# Fitting a minibinder to a bacterial ester cyclase

How can a small protein grip a surface that mixes oily side chains with bare backbone? This site on a bacterial ester cyclase poses that problem. Its helices present V58, L128 and M132, its loops offer backbone hydrogen-bonding groups, and a strand adds a positive charge at R102. The sequences are these.

Target: MNDFVAANVALLNSAFDAFNRGDTESCLERMASGFLINLAGAPAQLVGREAWKQGVEVLRAGFPDMRMEVQDIFGHGDRVAVRNLLRGTHTGEFQGVPPTGRVVEVMSNEFYRVSGGVIAEEWICTDLAGLMGQIG

Starting 82-residue minibinder: EAEQRLISVPFEVEDENGKTVPRSVFVFQSPDTPTLEGFLFIFLEDKDGERKLYKADLTLTFEDGDPKNVKVDVTLTEVPRR

A model of the two together, with the target as the first chain:
């Protein structure tokens, strides 16, 4: 693994670590100001770190303890591929569903582009059907 | 262009027993986008009390770009269990 690929993988791992300790500001510092978000099933790309932050706030309102548990991570060129397990407890209202107290675990397959030492773009495919089936 | 903002849009569906089930969808809305499409997954009870998963496809229509003046059209499709 060459030095910049290893650095890109370390960048993503450090961002997941920051997310898992609830340090949203450290996550944002690792992202480009024009960070691009591509979500499977969504018709349009989202732009900006603020959009990412708002999405996290929605997620944490339903699952305050949500963690991204990296299962597999590797890089090639300016790309990093991640197989994540999202784990949390449904203790807040989420999409109109009152809290159930259930523990959820869903796979999220993720692909990232790194540019200039920051995370510039993500492509996220999360098992949303599985998530809603576990709480709903 | 116009700044997007995250909003929560409430809507209702009915289960097979005629029970009203309130839900909401989160969308990033901007004033210059009069119609948005979205989806979410909803768990509803059938007549036997069994929980079934549905994909709800939504069309949201905003009056004058106002996030508080929205019409929601919903189409439900059952998601087969694996």
């Amino acid at each position: 693994m060459n030095d910049f690929v290893a650095a890109n993988v370390a960048l993503l791992n450090s961002a997941f670590d920051a997310f898992n300790r609830g340090d949203t500001e450290s996550c944002l510092e690792r992202m480009a100001s024009g960070f691009l978000i591509n979500l499977a099933g969504a018709p349009a790309q989202l732009v900006g770190r603020e959009a990412w932050k708002q999405g996290v706030e929605v997620l944490r309102a339903g699952f305050p303890d949500m963690r991204m548990e990296v299962q597999d991570i590797f890089g090639h060129g300016d790309r990093v591929a991640v197989r994540n397990l999202l784990r949390g407890t449904h203790t807040g209202e989420f999409q109109g569903v009152p809290p159930t107290g259930r523990v959820v675990e869903v796979m999220s397959n993720e692909f990232y582009r790194v540019s200039g030492g920051v995370i510039a773009e993500e492509w996220i495919c999360t098992d949303l059907a599985g998530l809603m089936g576990q709480i709903g | 262009e116009a700044e997007q903002r995250l909003i929560s849009v409430p809507f209702e569906v009915e289960d097979e027993n005629g029970k009203t089930v309130p839900r909401s969808v989160f969308v990033f809305q901007s004033p210059d986008t009069p119609t948005l499409e979205g989806f979410l997954f909803i768990f509803l009870e059938d007549k036997d009390g069994e929980r079934k998963l549905y994909k709800a496809d939504l069309t949201l229509t905003f009056e004058d770009g106002d996030p508080k003046n929205v019409k929601v059209d919903v189409t439900l499709t059952e998601v087969p269990r694996r």

Structures and binding outcomes here are all computed, not measured. Each variant is built from the current lead and compared with it. Replacements are always in the binder.

## The strands facing the target's helices

Binder Q4 and L53 graze target L46/V47 and A129, respectively, while binder F39 rests on target G41 and L128. Is a variant with Q4I, F39T and L53S predicted to at least match the starting design?

Prediction: No, it falls far short, and the starting design stays. No reliable complex emerges. Smaller, polar side chains at binder 39 and 53 may cover the nonpolar surface poorly.

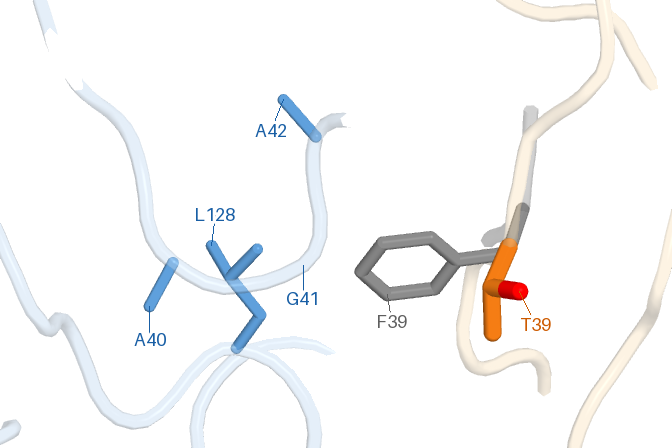
F39T near target G41 and L128, overlaid on the earlier pose, with the old side chain gray, the new one orange and target residues blue. Only one of the repeated predictions is pictured each time, with dashes for its possible hydrogen bonds; only those that persist from model to model count as bonds in the text.

Binder F43 lies against target G136, and binder K55 has no lasting contact. Would you keep or drop the F43P, K55R variant?

Prediction: Keep it; modelled binding improves, and it becomes the current lead. Binder P43 touches target V97 as well as G136, while R55 stays clear. The compact ring may fit more closely, though neither replacement is tested alone.

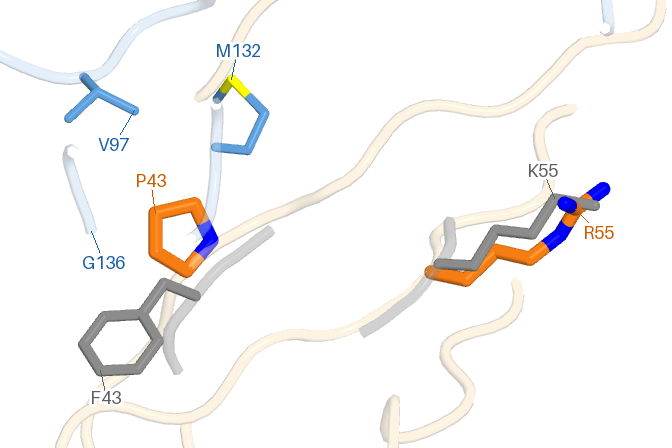
F43P and K55R, with target V97, M132 and G136.

Binder E1 makes no stable contact, F26 covers target V58, and E37 brushes target P43. True or false: E1P, F26L and E37Q would impair predicted recognition?

Prediction: True, so the lead is unchanged. Binder L26 still meets V58 and Q37 settles on target P43, but binder L53 loses its contacts with target M132 and G133. Leucine may fill the space less well than an aromatic ring.

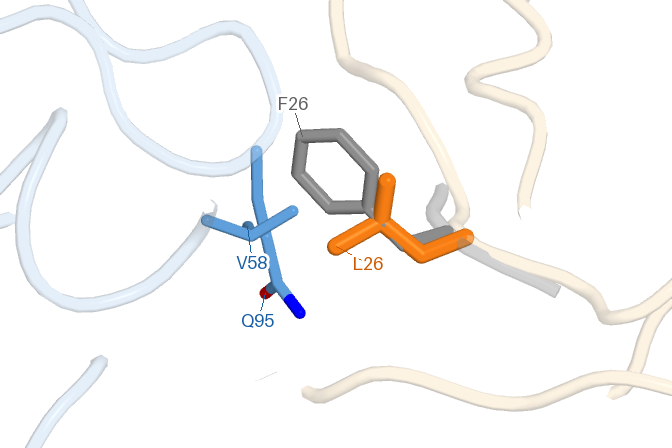
F26L beside target V58 and Q95.

Binder Q4 skims target L46 and V47, F26 meets target V58, and F41 spans target L128, A129 and M132. If the lead acquires Q4M, F26V and F41H, which way does computed binding move?

Prediction: Sharply downward, so the variant is dropped. Binder M4 has no stable contact, V26 retains V58, and H41 loses L128. Binder F39 also leaves target G41, although R23 gains a hydrogen bond to target G96's backbone. Histidine is probably too polar for this oily patch.

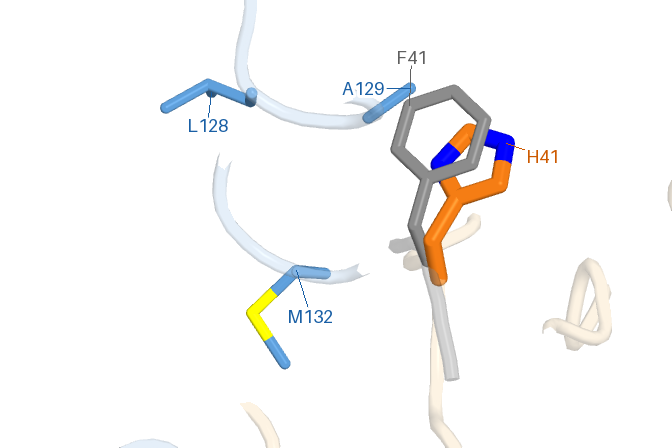
F41H against target L128, A129 and M132.

Neither binder R5 nor R81 touches the target consistently. Does the R5K, R81L variant enhance predicted binding?

Prediction: No, binding is about the same, and the lead stays. Binder K5 grazes target Q54. Binder R23 loses target G96 and L53 loses target M132 and G133, so these losses need not be costly in themselves.

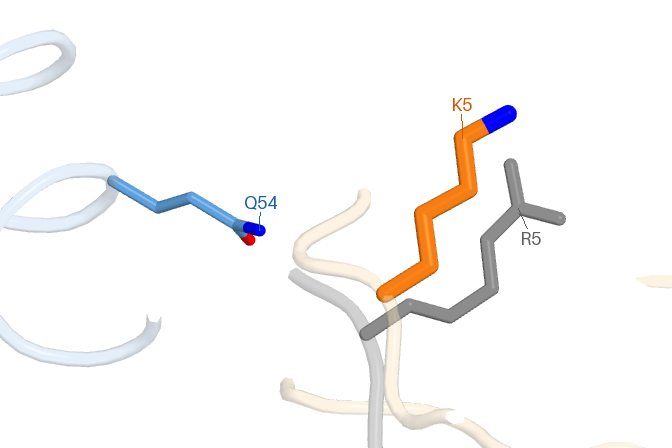
R5K near target Q54.

Binder F28 sits on target L46, A51 and Q54, and F41 on target L128, A129 and M132. Binder R51 hydrogen-bonds to target G136's backbone, close to the like charge of target R102. Do F28M, F41Y and R51E clear the bar set by the lead?

Prediction: No, the variant falls far below it, with no dependable pose. Any attraction between glutamate and R102 is evidently insufficient. Losing the ring at binder 28 or burying a hydroxyl at 41 could be responsible.

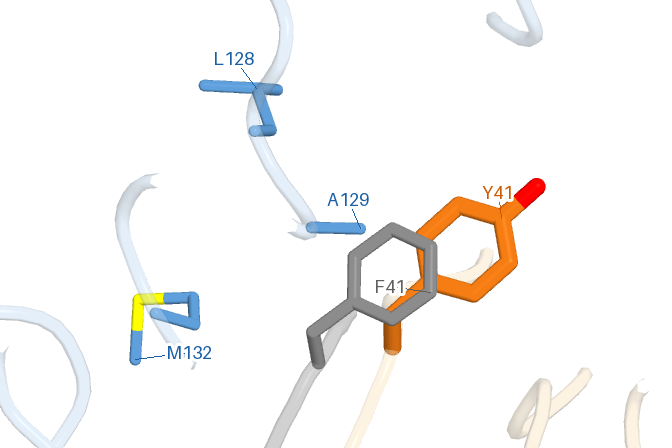
F41Y beside target L128, A129 and M132.

## The target's loops and neighboring helices

Binder E1 has no regular partner, while R23 lies along target G96 and V97. Would you keep or drop the E1A, R23Q variant?

Prediction: Drop it; modelled binding suffers greatly, and no convincing complex forms. R23Q is the likelier cause, since arginine's length and charge may both help it lie along this loop.

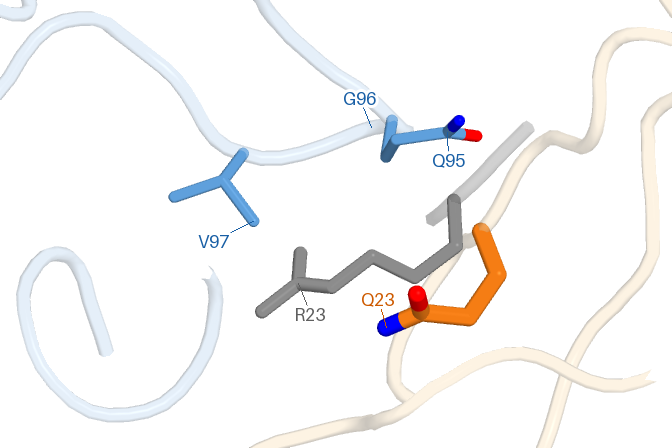
R23Q near target Q95, G96 and V97.

Binder E1 is free of stable contacts, F41 covers target L128, A129 and M132, and L53 meets target A129, M132 and G133. True or false: E1V, F41P and L53E would impair predicted recognition?

Prediction: True, severely, and the variant is discarded without a trustworthy pose. Proline could distort the strand, while glutamate brings charge to a nonpolar patch.

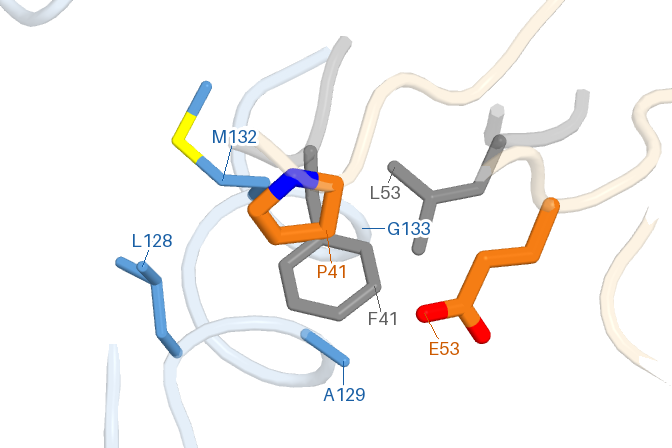
F41P and L53E, with target L128, A129, M132 and G133.

Binder F26 touches target V58, P43 touches target V97 and G136, and L53 touches target A129, M132 and G133. Where would F26R, P43M and L53T take computed binding?

Prediction: Far downward, leaving the lead in place. The binder's position becomes uncertain. A charge beside V58 and a shorter, polar residue at binder 53 plausibly weaken nonpolar packing.

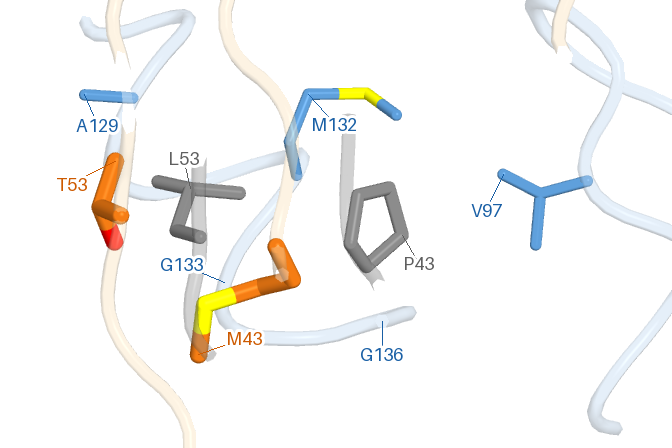
P43M and L53T among target V97, A129, M132, G133 and G136.

Binder E37 grazes target P43, and R51 rests on and hydrogen-bonds to target G136, near target R102. Does the E37L, R51I variant enhance predicted binding?

Prediction: No, it reduces binding and is set aside. Binder L37 leans on target P43, but I51 has no lasting contact and L53 loses target G133. Arginine's reach and hydrogen bond may outweigh repulsion from R102.

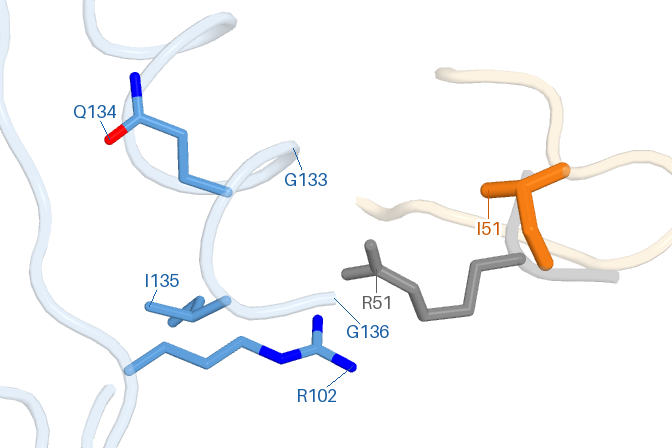
R51I near target R102 and G133 through G136.

Binder E1 has no stable contact, R23 lines target G96 and V97, and R51 hydrogen-bonds to target G136. Is the E1D, R23K, R51N variant predicted to equal or beat the lead?

Prediction: No, it misses by a wide margin. Binder K23 only brushes G96, and N51 touches G136 without the hydrogen bond. Binder S24 loses its hydrogen bonds to target Q95 and G96, suggesting that positive charge at binder 23 is not enough to secure this loop.

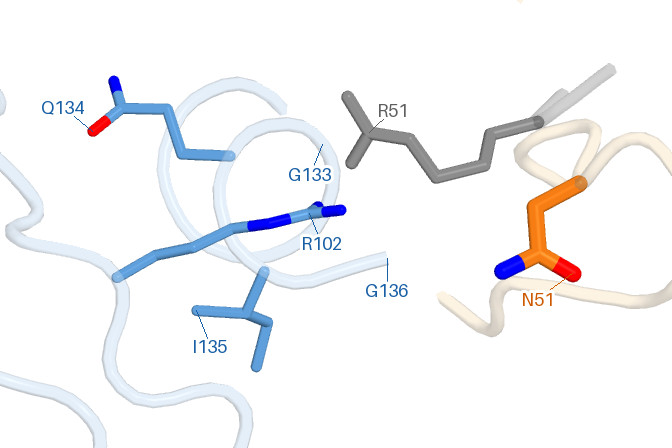
R51N near target R102 and G133 through G136.

Binder R23 lies on target G96 and V97, S24 hydrogen-bonds to the target backbone at Q95 and G96, and F28 covers target L46, A51 and Q54. Would you keep or drop R23A, S24Q and F28L?

Prediction: Drop them; modelled binding is much poorer, with no reliable pose. The replacements may loosen the loop and the helix contact together.

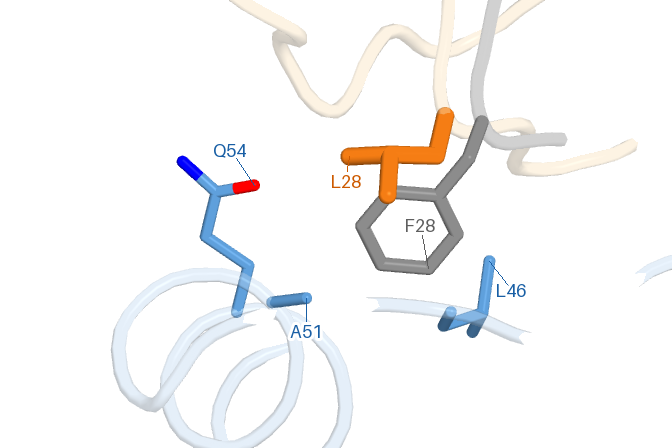
F28L beside target L46, A51 and Q54.

Binder F41 and L53 share target A129 and M132, while binder P43 meets target V97 and G136. True or false: F41M, P43K and L53V would impair predicted recognition?

Prediction: True, and heavily, so the lead stands. No credible arrangement appears. Methionine and valine remain nonpolar, so shape may matter, though the lysine could also be responsible.

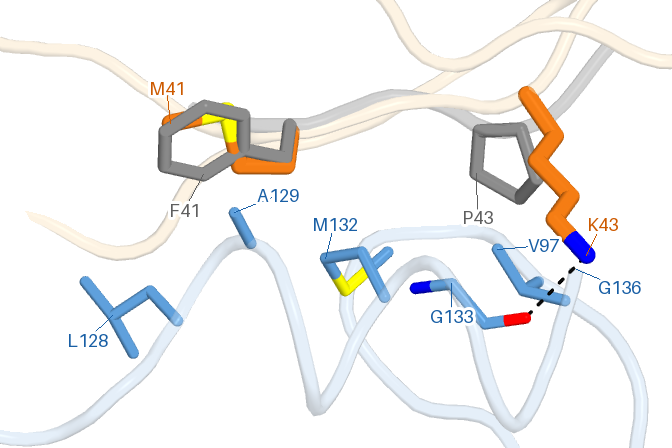
F41M and P43K, with target V97, L128, A129, M132 and G136.

Binder S24 hydrogen-bonds to target Q95 and G96, and binder P43 touches target V97 and G136. If the lead acquires S24T and P43F, which way does computed binding move?

Prediction: Downward, so neither is retained. Binder T24 keeps the Q95 bond but loses the G96 bond. Binder F43 contacts target M132 and G133, which L53 vacates, suggesting crowding. New contacts from binder E37 and F39 to target P43 and A42 apparently do not compensate.

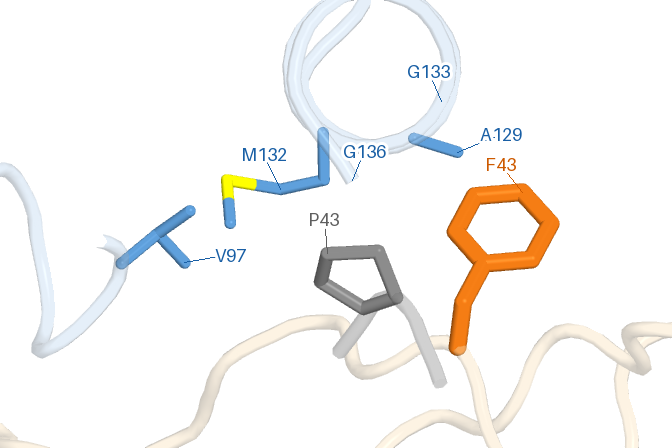
P43F among target V97, A129, M132, G133 and G136.

Binder S24 bonds to target Q95 and G96, F39 rests on target G41, and L53 meets target A129, M132 and G133. Do S24G, F39L and L53I enhance predicted binding?

Prediction: No, they greatly reduce it and are rejected. No pose is dependable. Glycine may loosen the strand, and the other replacements alter shape despite staying hydrophobic.

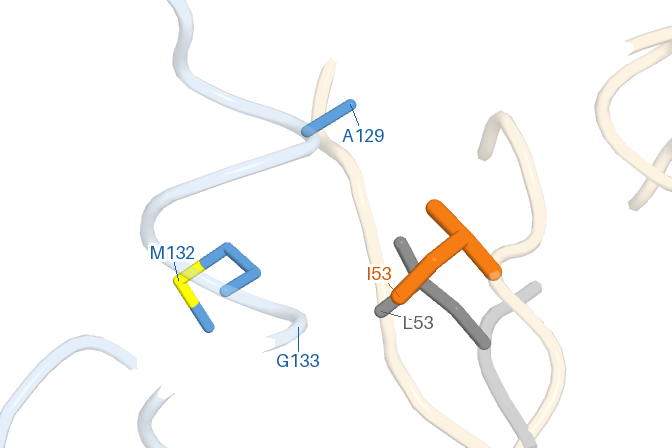
L53I beside target A129, M132 and G133.

Binder S24 pairs with target Q95 and G96, F26 covers target V58, and F41 spans target L128, A129 and M132. Does the S24Y, F26L, F41V variant meet the lead's predicted standard?

Prediction: No, it falls far short, without a convincing complex. Tyrosine may crowd the loop, while the smaller side chains could leave gaps against the helices.

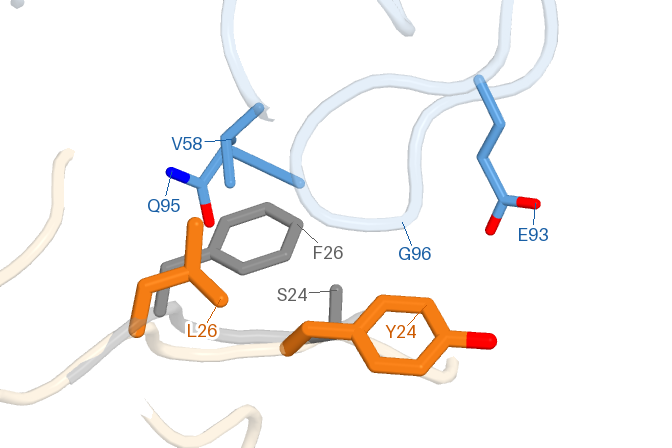
S24Y and F26L, with target V58, E93, Q95 and G96.

## The binder around the contact surface

Binder T20, Q29 and G38 make no persistent target contacts. Would you keep or drop the T20K, Q29R, G38A variant?

Prediction: Keep it; modelled binding improves, making it the current lead. The new residues also stay clear of the target, so contacts do not explain the gain. Alanine might stiffen its strand.

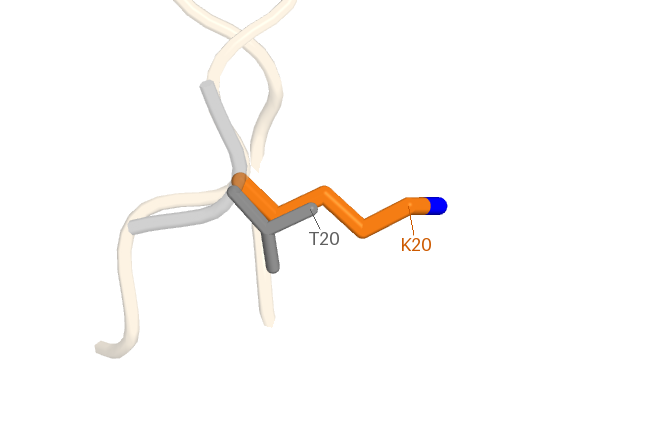
T20K, with no target residue close enough to draw.

Binder E1, E50 and V74 likewise lack stable contacts. True or false: E1G, E50K and V74P would impair predicted recognition?

Prediction: False; recognition improves, and this variant takes the lead. Again, none of the new residues engages the target. A more positive binder might suit this acidic protein, but the cause is unresolved.

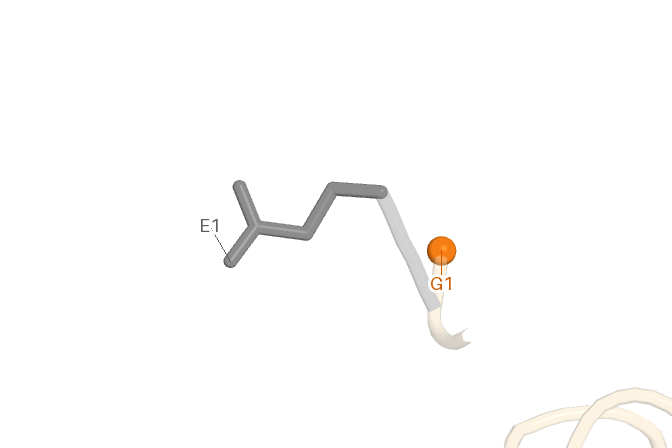
E1G, with the old binder overlaid on the new pose and no target residue close enough to draw.

## What the target wants

The best design carries E1G, T20K, Q29R, G38A, F43P, E50K, K55R and V74P. It is predicted to bind far better than the start, with a confidently modelled interface.

Final sequence: GAEQRLISVPFEVEDENGKKVPRSVFVFRSPDTPTLEAFLFIPLEDKDGKRKLYRADLTLTFEDGDPKNVKVDPTLTEVPRR

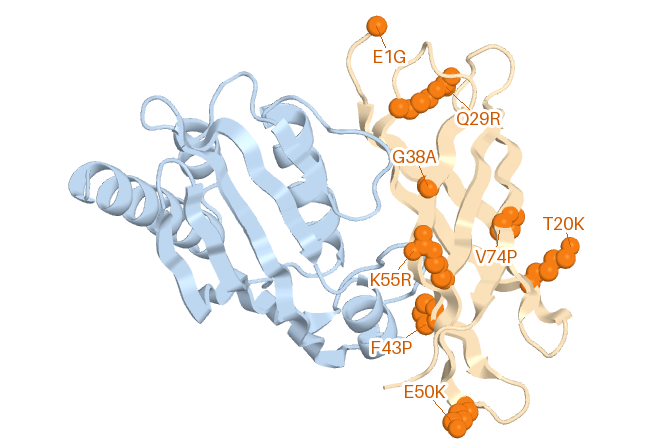
The final complex, with the target pale blue, the binder pale orange and changed side chains as orange spheres.

The predictions favor a broad nonpolar face. Binder L6 and F26 cover target V58, F28 covers target L46, A51 and Q54, and F39 meets target G41 and L128. Binder F41 and L53 share the helix bearing target A129 and M132, while compact binder P43 fits against target V97 and G136.

Around that face, they favor a long arginine at binder 23 along target G96 and V97, a small serine at 24 bonding to the target backbone at Q95 and G96, and an arginine at 51 reaching target G136 despite nearby R102. In the final model, binder L6 also hydrogen-bonds to target Q54, Q4 bonds to target V47's backbone, L40 touches target Q95, and R82 forms a salt bridge with target D127.

Because replacements come in groups, individual preferences remain inferences. The predictions argue against shrinking the aromatic residues, adding polarity to the nonpolar face, placing bulk at binder 24 or 43, and shortening the arginines at 23 and 51. They favor preserving those contacts while exploring positions outside the interface.